A minibinder for a DUF4406 domain protein

Our starting design is a minibinder of 78 residues, with three helices that all rest against the target, a DUF4406 domain-containing protein from Actinomycetes.

Here is the target: MSRSSFYNSEGYPDPTAYMATRHLDHPLLTVLDKPVVYICSPYSGDIKTNVRLARSFSAVAVAKSTVPIAPHLVFPQFMDDEDPLDRELAMQMNHILLSRCDEIWVYQPRISAGMKQEITWAKDAGLPVRFFDIDFTEVTR

And here is the starting binder: SEFEREYEELREVYRFYAAAPDPDDHVTVALLAVALRSLLERIEASGDDSDDARALMAKIRELIEKARSLLMQLIFAN

This is the structural model for those sequences.
């Protein structure tokens, strides 16, 4: 383990990302065709908590050798989620992005109306739907 | 062993973040949980069923539960 990768940009010990991936010795980390996964998790309501949720879920997806897409971490940066027209447009844009993903990963503990729509779209498109528990471990049926 | 050394390193990461919980550390703690599960899976895949391996796996499972609890605390902090 390199001493230079042990500290983050603020000088705190942060070897976790390095350690989580340093023993990954399989081709998914070196193969350009990693799965692109749609991150399906809540946004509305407690936005601060839901952003933390989406960020952690996305980081876990990266650690599992996928490319996460979380539109609700992106679109609110330049669209107004309180404007009904922007919300409708964002849902249309989500649909387009989902159609370009390989899988949908769903935060199961709280499934909003918007998330139900996204799950329906994924099922209609024949995409794998995978459900994850509160700590982002996959729920097996 | 190499697995024991990795466990001790991850345990020290946990102790550092658990000593002063900060919601801004939620991503790092989520990745800590992934690293612990990866370690457990690699020991299981090694086929080592010695008493030392079983004891180590038990310690890892305990630390996974602690990391999970810390993660929930950080994500759902107000």
């Amino acid at each position: 383990m390199s001493r230079s990768s042990f500290y983050n940009s603020e000088g705190y010990p942060d070897p976790t990302a390095y350690m989580a991936t340093r023993h990954l010795d399989h081709p998914l980390l070196t193969v350009l065709d990693k799965p692109v996964v749609y991150i399906c998790s809540p946004y509305s309501g407690d936005i601060k908590t839901n952003v933390r949720l989406a960020r952690s879920f996305s980081a876990v997806a990266v650690a599992k050798s996928t490319v996460p897409i979380a539109p609700h971490l992106v679109f609110p940066q330049f669209m107004d989620d309180e404007d009904p027209l922007d919300r409708e447009l964002a849902m249309q844009m989500n649909h387009i992005l989902l159609s370009r993903c390989d899988e949908i990963w769903v935060y199961q503990p709280r499934i909003s109306a918007g998330m139900k729509q996204e799950i329906t779209w994924a099922k209609d498109a024949g995409l794998p739907v995978r459900f994850f528990d509160i700590d982002f471990t996959e729920v097996t049926r | 062993s190499e697995f024991e050394r990795e466990y001790e390193e991850l345990r020290e990461v946990y102790r550092f973040y658990a000593a002063a919980p900060d919601p801004d550390d939620h991503v790092t703690v989520a990745l800590l949980a992934v690293a612990l599960r990866s370690l457990l899976e690699r020991i299981e895949a090694s086929g080592d069923d010695s008493d030392d391996a079983r004891a180590l796996m038990a310690k890892i499972r305990e630390l996974i539960e602690k990391a999970r609890s810390l993660l929930m605390q950080l994500i759902f902090a107000n």

The binder's first helix lies along the target's N-terminal region, near P15 and R22. Its second crosses a target helix, with binder H26 hydrogen bonding to target R52, R55 and S56. Its third follows the target loop around I134, D135 and F136, then ends beside target T49 and R52.

Every structure and outcome I describe is computed, and none is measured. Each design is made from the best so far, which I call the working design.

We begin with M72Q, and the variant is predicted to bind about as strongly as the starting design. On the third helix, methionine touches target I134 and D135, while glutamine touches only I134. The contact with D135 seems dispensable, but with nothing gained we stay with methionine.

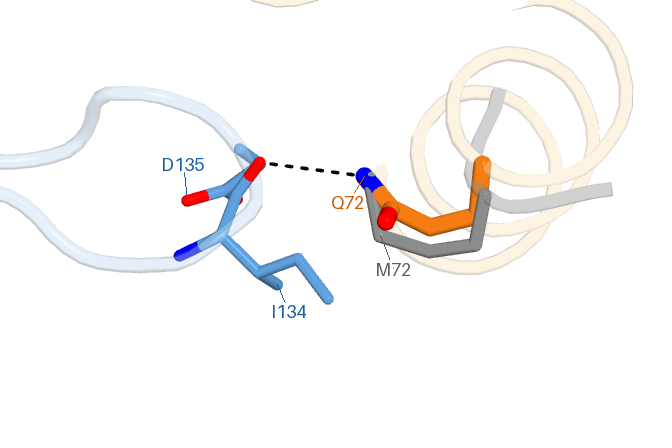
M72Q beside target I134 and D135, with the old side chain in gray, the new one in orange and target residues in blue. Each close-up shows one of several predicted models, with close polar atoms joined by dashes; only those that persist from model to model count as bonds in the text.

With A30G, predicted affinity falls sharply. This alanine on the second helix only grazes target S56 and V60, yet the glycine variant cannot be placed reliably on the target. Glycine may loosen the helix or leave a gap in a close fit. Alanine stays.

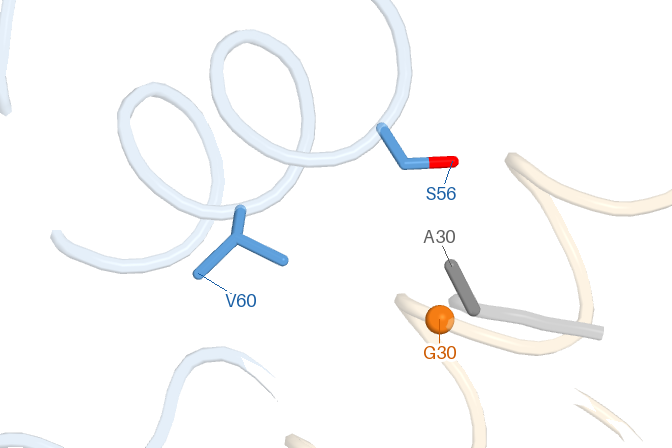
A30G with target S56 and V60.

Built from the same working design, M72Y/A77V is computed to be the weaker binder. Tyrosine keeps target I134 and loses D135, while valine loses the backbone hydrogen bond from the binder's tail to target R52. Elsewhere, binder A30 gains target F136 and binder F16 leaves target P13. Either edit could be responsible, and neither is kept.

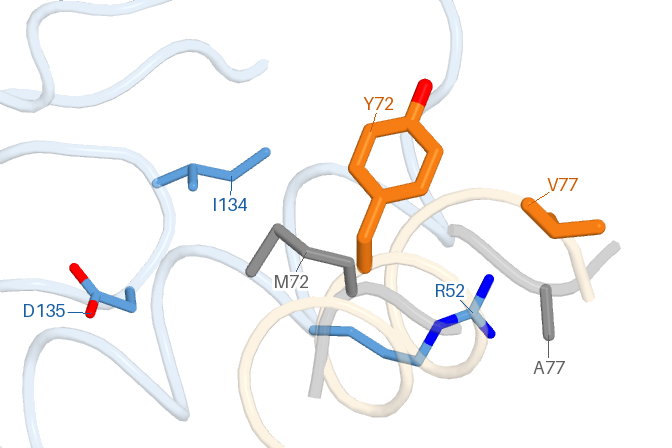
M72Y/A77V with target R52, I134 and D135.

The way I read the prediction, R37H/M72Q is a gain for binding. On the second helix, arginine's salt bridge to target D135 becomes a histidine hydrogen bond, and contact with target T137 remains. Glutamine again touches target I134, while the first helix picks up target F6 and Y18 and leaves P13. Since M72Q alone made little difference, I suspect the histidine, which may reach D135 with less flexibility to give up. This becomes the working design.

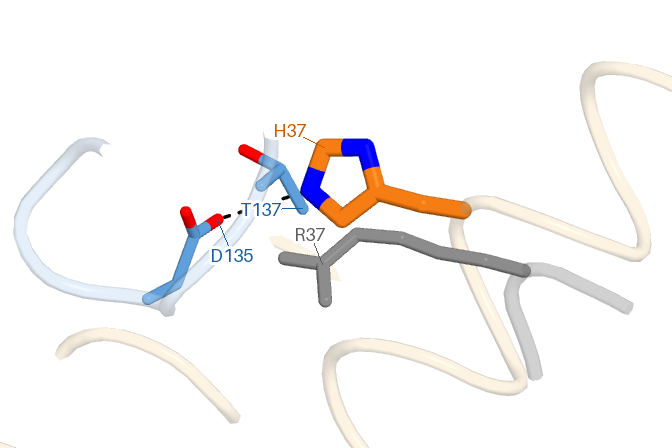
R37H with target D135 and T137.

The E12L variant is expected to bind less avidly than that design. Both glutamate and leucine lie against target F6 from the first helix, and binder L74 even gains a backbone hydrogen bond to target R52. The contacts do not explain the loss. We keep glutamate.

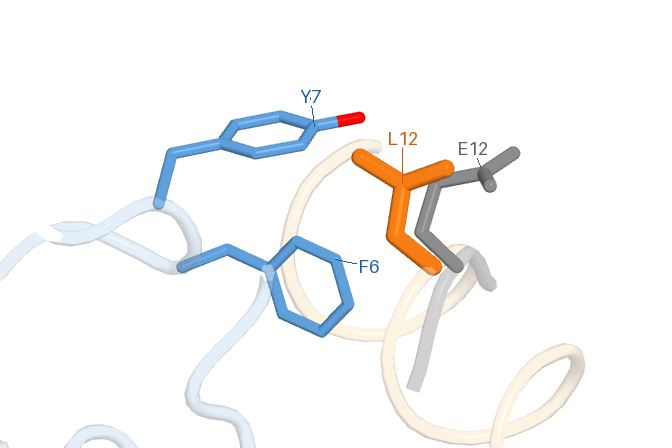
E12L with target F6 and Y7.

For R68Q, the modelled binding is weaker than the working design's. From the third helix, arginine forms salt bridges with target D133 and D135 and leans on I134. Glutamine touches and hydrogen bonds to D135 alone. This acidic loop probably rewards a long, positively charged side chain here, so arginine stays.

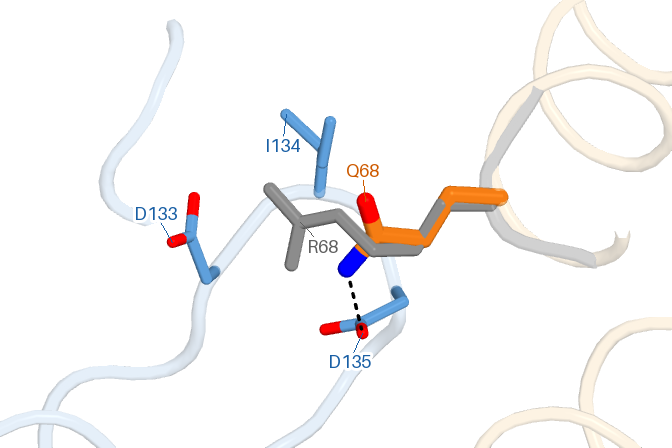
R68Q with target D133, I134 and D135.

Following F16K, predicted affinity is roughly maintained. Phenylalanine rests on target P15, whereas lysine finds no lasting partner. The binder shifts, and its first helix loses contacts with target Y18 and F6. That suggests this edge of the interface is forgiving. The working design is unchanged.

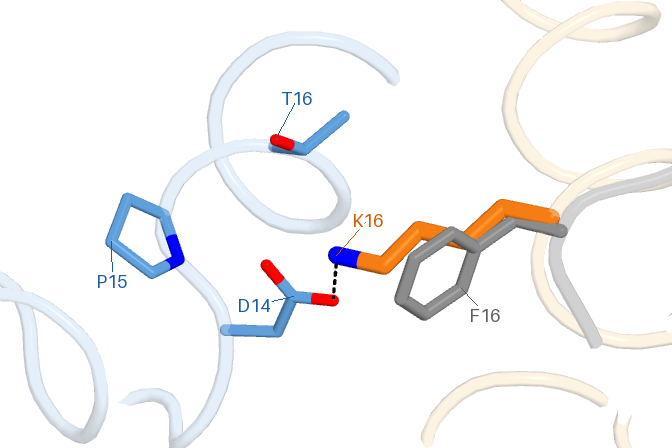
F16K with target D14, P15 and T16.

Next comes F76H, which is computed to be the stronger binder. Both rings sit against target T49 at the end of the third helix. Nearby, binder Q72 gains a hydrogen bond to the backbone of target I134, and the backbone of binder L74 gains one to target R52, although binder L31 leaves target A59. A smaller, more polar ring may let this helix settle better. We carry F76H forward.

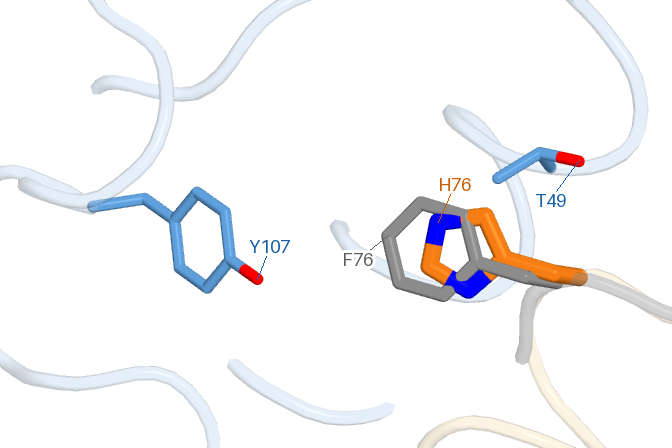
F76H with target T49 and Y107.

As I see it, L74F/I75E is a non-event for predicted binding. Both positions lose their backbone hydrogen bonds to target R52, and phenylalanine only brushes target T49. Position 75 trades hydrophobic contact with target L53 and F136 for a hydrogen bond to Y107 and a salt bridge to R110. The first helix also changes partners. Gains and losses appear to cancel, and the pair is set aside.

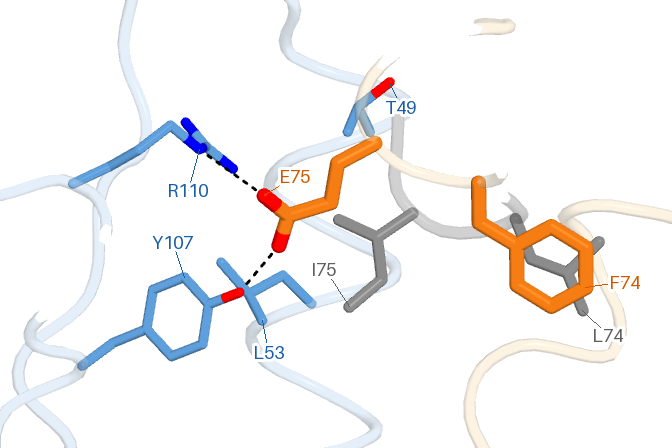
L74F/I75E with target T49, L53, Y107 and R110, the old binder laid onto the new pose.

The V34A variant is expected to bind more avidly than the working design. Alanine touches target V60 just as valine does, but now binder A30 meets target S56, binder L31 regains target A59 while leaving M19, and binder I75 presses against target R52. My inference is that trimming the side chain lets the second helix sit closer; alanine also favors a helix more than valine does. V34A joins the working design.

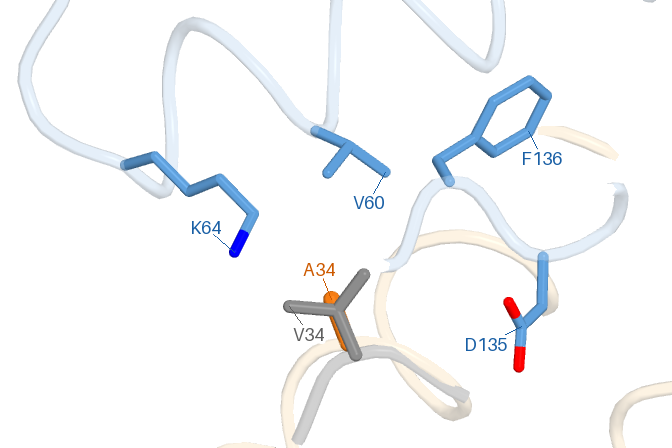
V34A with target V60, K64, D135 and F136.

When H37T is assessed, the variant is predicted to bind less strongly. Threonine still touches target T137, but histidine's hydrogen bonds to target D135 and T137 are gone. Threonine is polar too, but is probably too short to make them. Histidine stays.

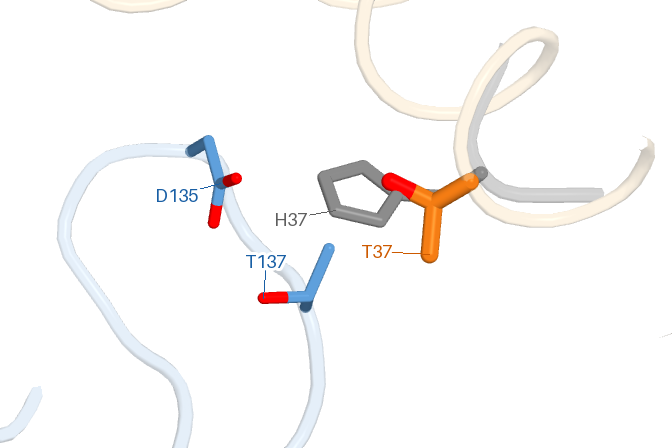
H37T with target D135 and T137.

With E6L/A35L, computed affinity decreases. On the first helix, glutamate's salt bridge to target R22 gives way to a leucine that hardly reaches target Y18. On the second, an alanine that skims target M19 and R22 becomes a leucine nestled against Y18 and M19. Binder Y17 also loses its hydrogen bond to target T16. The added hydrophobic contact may not repay the polar losses, though I cannot separate the edits. Both are dropped.

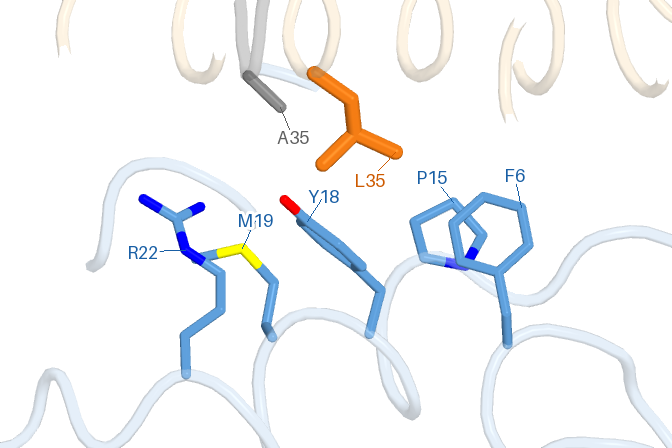
A35L with target F6, P15, Y18, M19 and R22.

The A30F/A34F variant is modelled as by far the weaker binder. The alanines fit against target S56, F136 and V60, and with phenylalanines in their place no convincing bound arrangement emerges. There is probably too little room for the rings, although either one might be the obstacle. We keep both alanines.

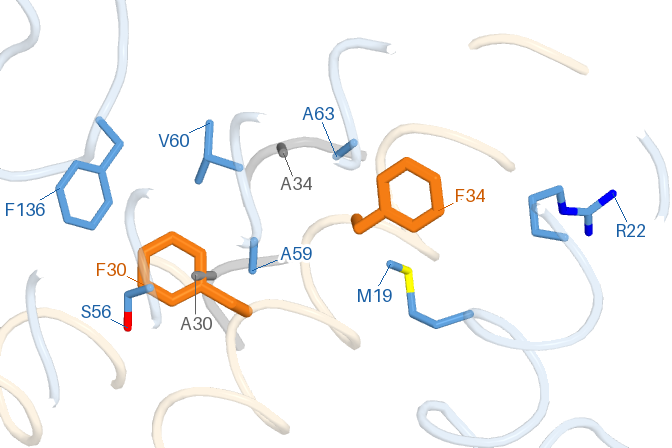
A30F/A34F with target residues including S56, A59, V60 and F136.

I read H26Y as a large loss for predicted binding. From the second helix, histidine hydrogen bonds to the backbone of target R52 and to R55 and S56. Tyrosine lies against target R52, L53, S56 and F136 but makes none of those bonds, and binder Q72 and I75 lose contacts as well. A larger ring apparently cannot replace that polar network, so histidine remains.

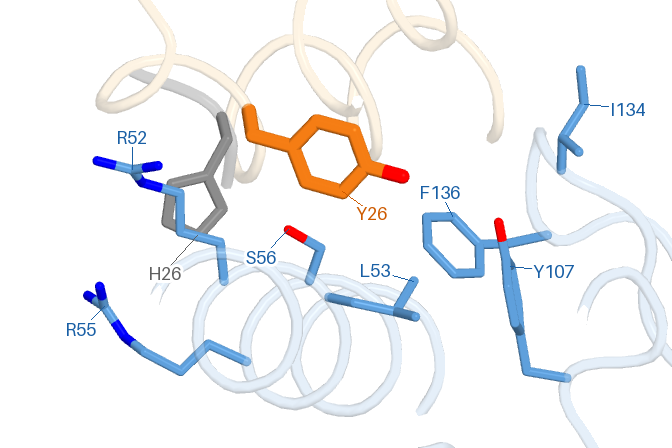
H26Y with target residues including R52, L53, R55, S56 and F136.

The F16Y/Q72M variant is expected to bind about as well as the working design. Tyrosine preserves the contact with target P15. Methionine preserves the one with target I134 but gives up glutamine's hydrogen bond to its backbone. That bond seems to matter little, unless tyrosine compensates. Neither edit is adopted.

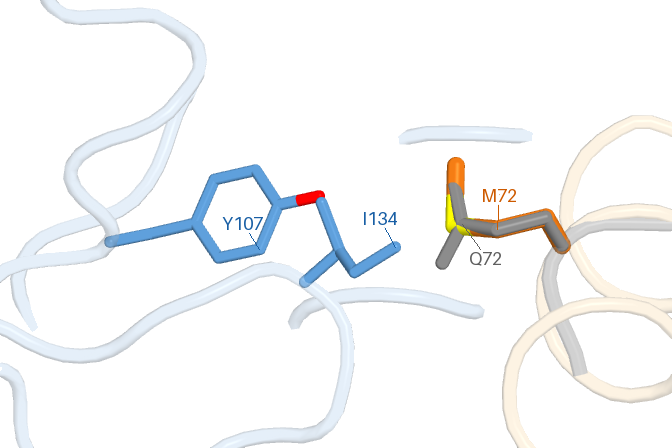
Q72M with target Y107 and I134.

For I75L, the computed binding is about as strong as the working design's. Leucine keeps the contact and backbone hydrogen bond with target R52, loses target L53 and F136, and adds a backbone hydrogen bond to target T49. It looks like an even trade, and isoleucine stays.

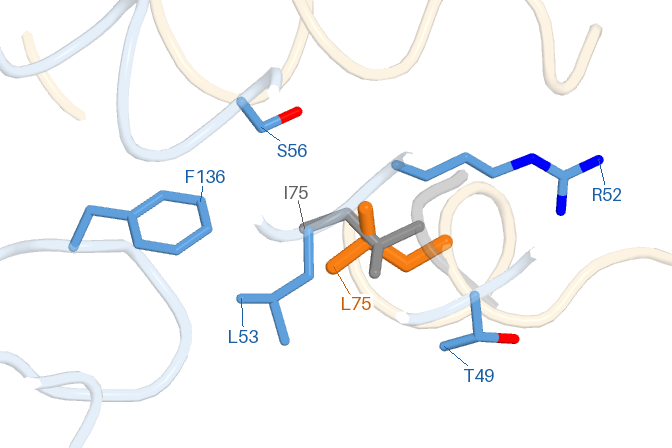
I75L with target T49, R52, L53, S56 and F136.

Following A77S, predicted affinity holds about level. In the binder's tail, both residues hydrogen bond to target R52 through the backbone, which is presumably why the added hydroxyl makes little difference. We keep alanine.

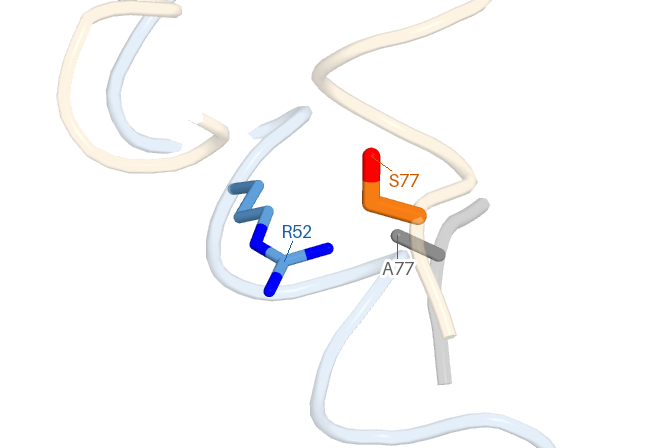
A77S with target R52.

The best design overall therefore carries V34A/R37H/M72Q/F76H, and it is predicted to bind far better than the start.

Here is its sequence: SEFEREYEELREVYRFYAAAPDPDDHVTVALLAAALHSLLERIEASGDDSDDARALMAKIRELIEKARSLLQQLIHAN

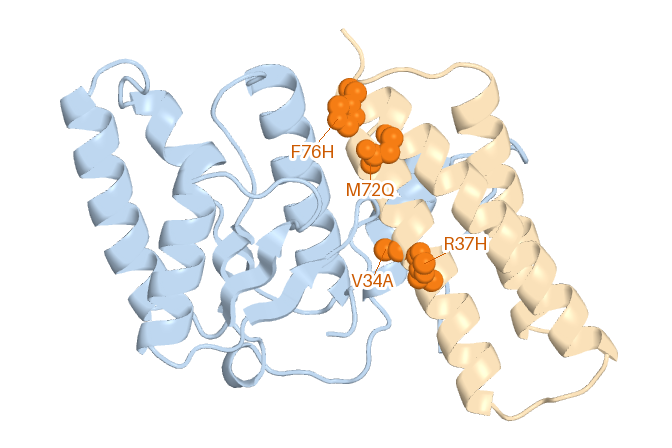
The whole final complex, with the target in pale blue, the binder in pale orange and side chains that differ from the start as orange spheres.

So what does this target want from a binder? The predictions favor a second helix that fits closely, with histidine at binder position 26 bonding to target R52, R55 and S56, and alanines at binder positions 30 and 34 facing target S56 and V60. At the target's acidic loop, they favor binder H37 for hydrogen bonds and binder R68 for salt bridges. Beside target T49, they prefer histidine to phenylalanine at binder position 76. Binder positions 16, 72 and 75 allow more choice, and serine serves as well as alanine at 77.

The predictions argue against tyrosine at binder position 26, glycine at 30 and paired bulky rings at 30 and 34 most of all. They also discourage shortening 37 to threonine, neutralizing 68, and placing leucine at 12 or at 6 and 35 together. What they favor is small side chains where the helices meet, flanked by polar ones that can reach their partners.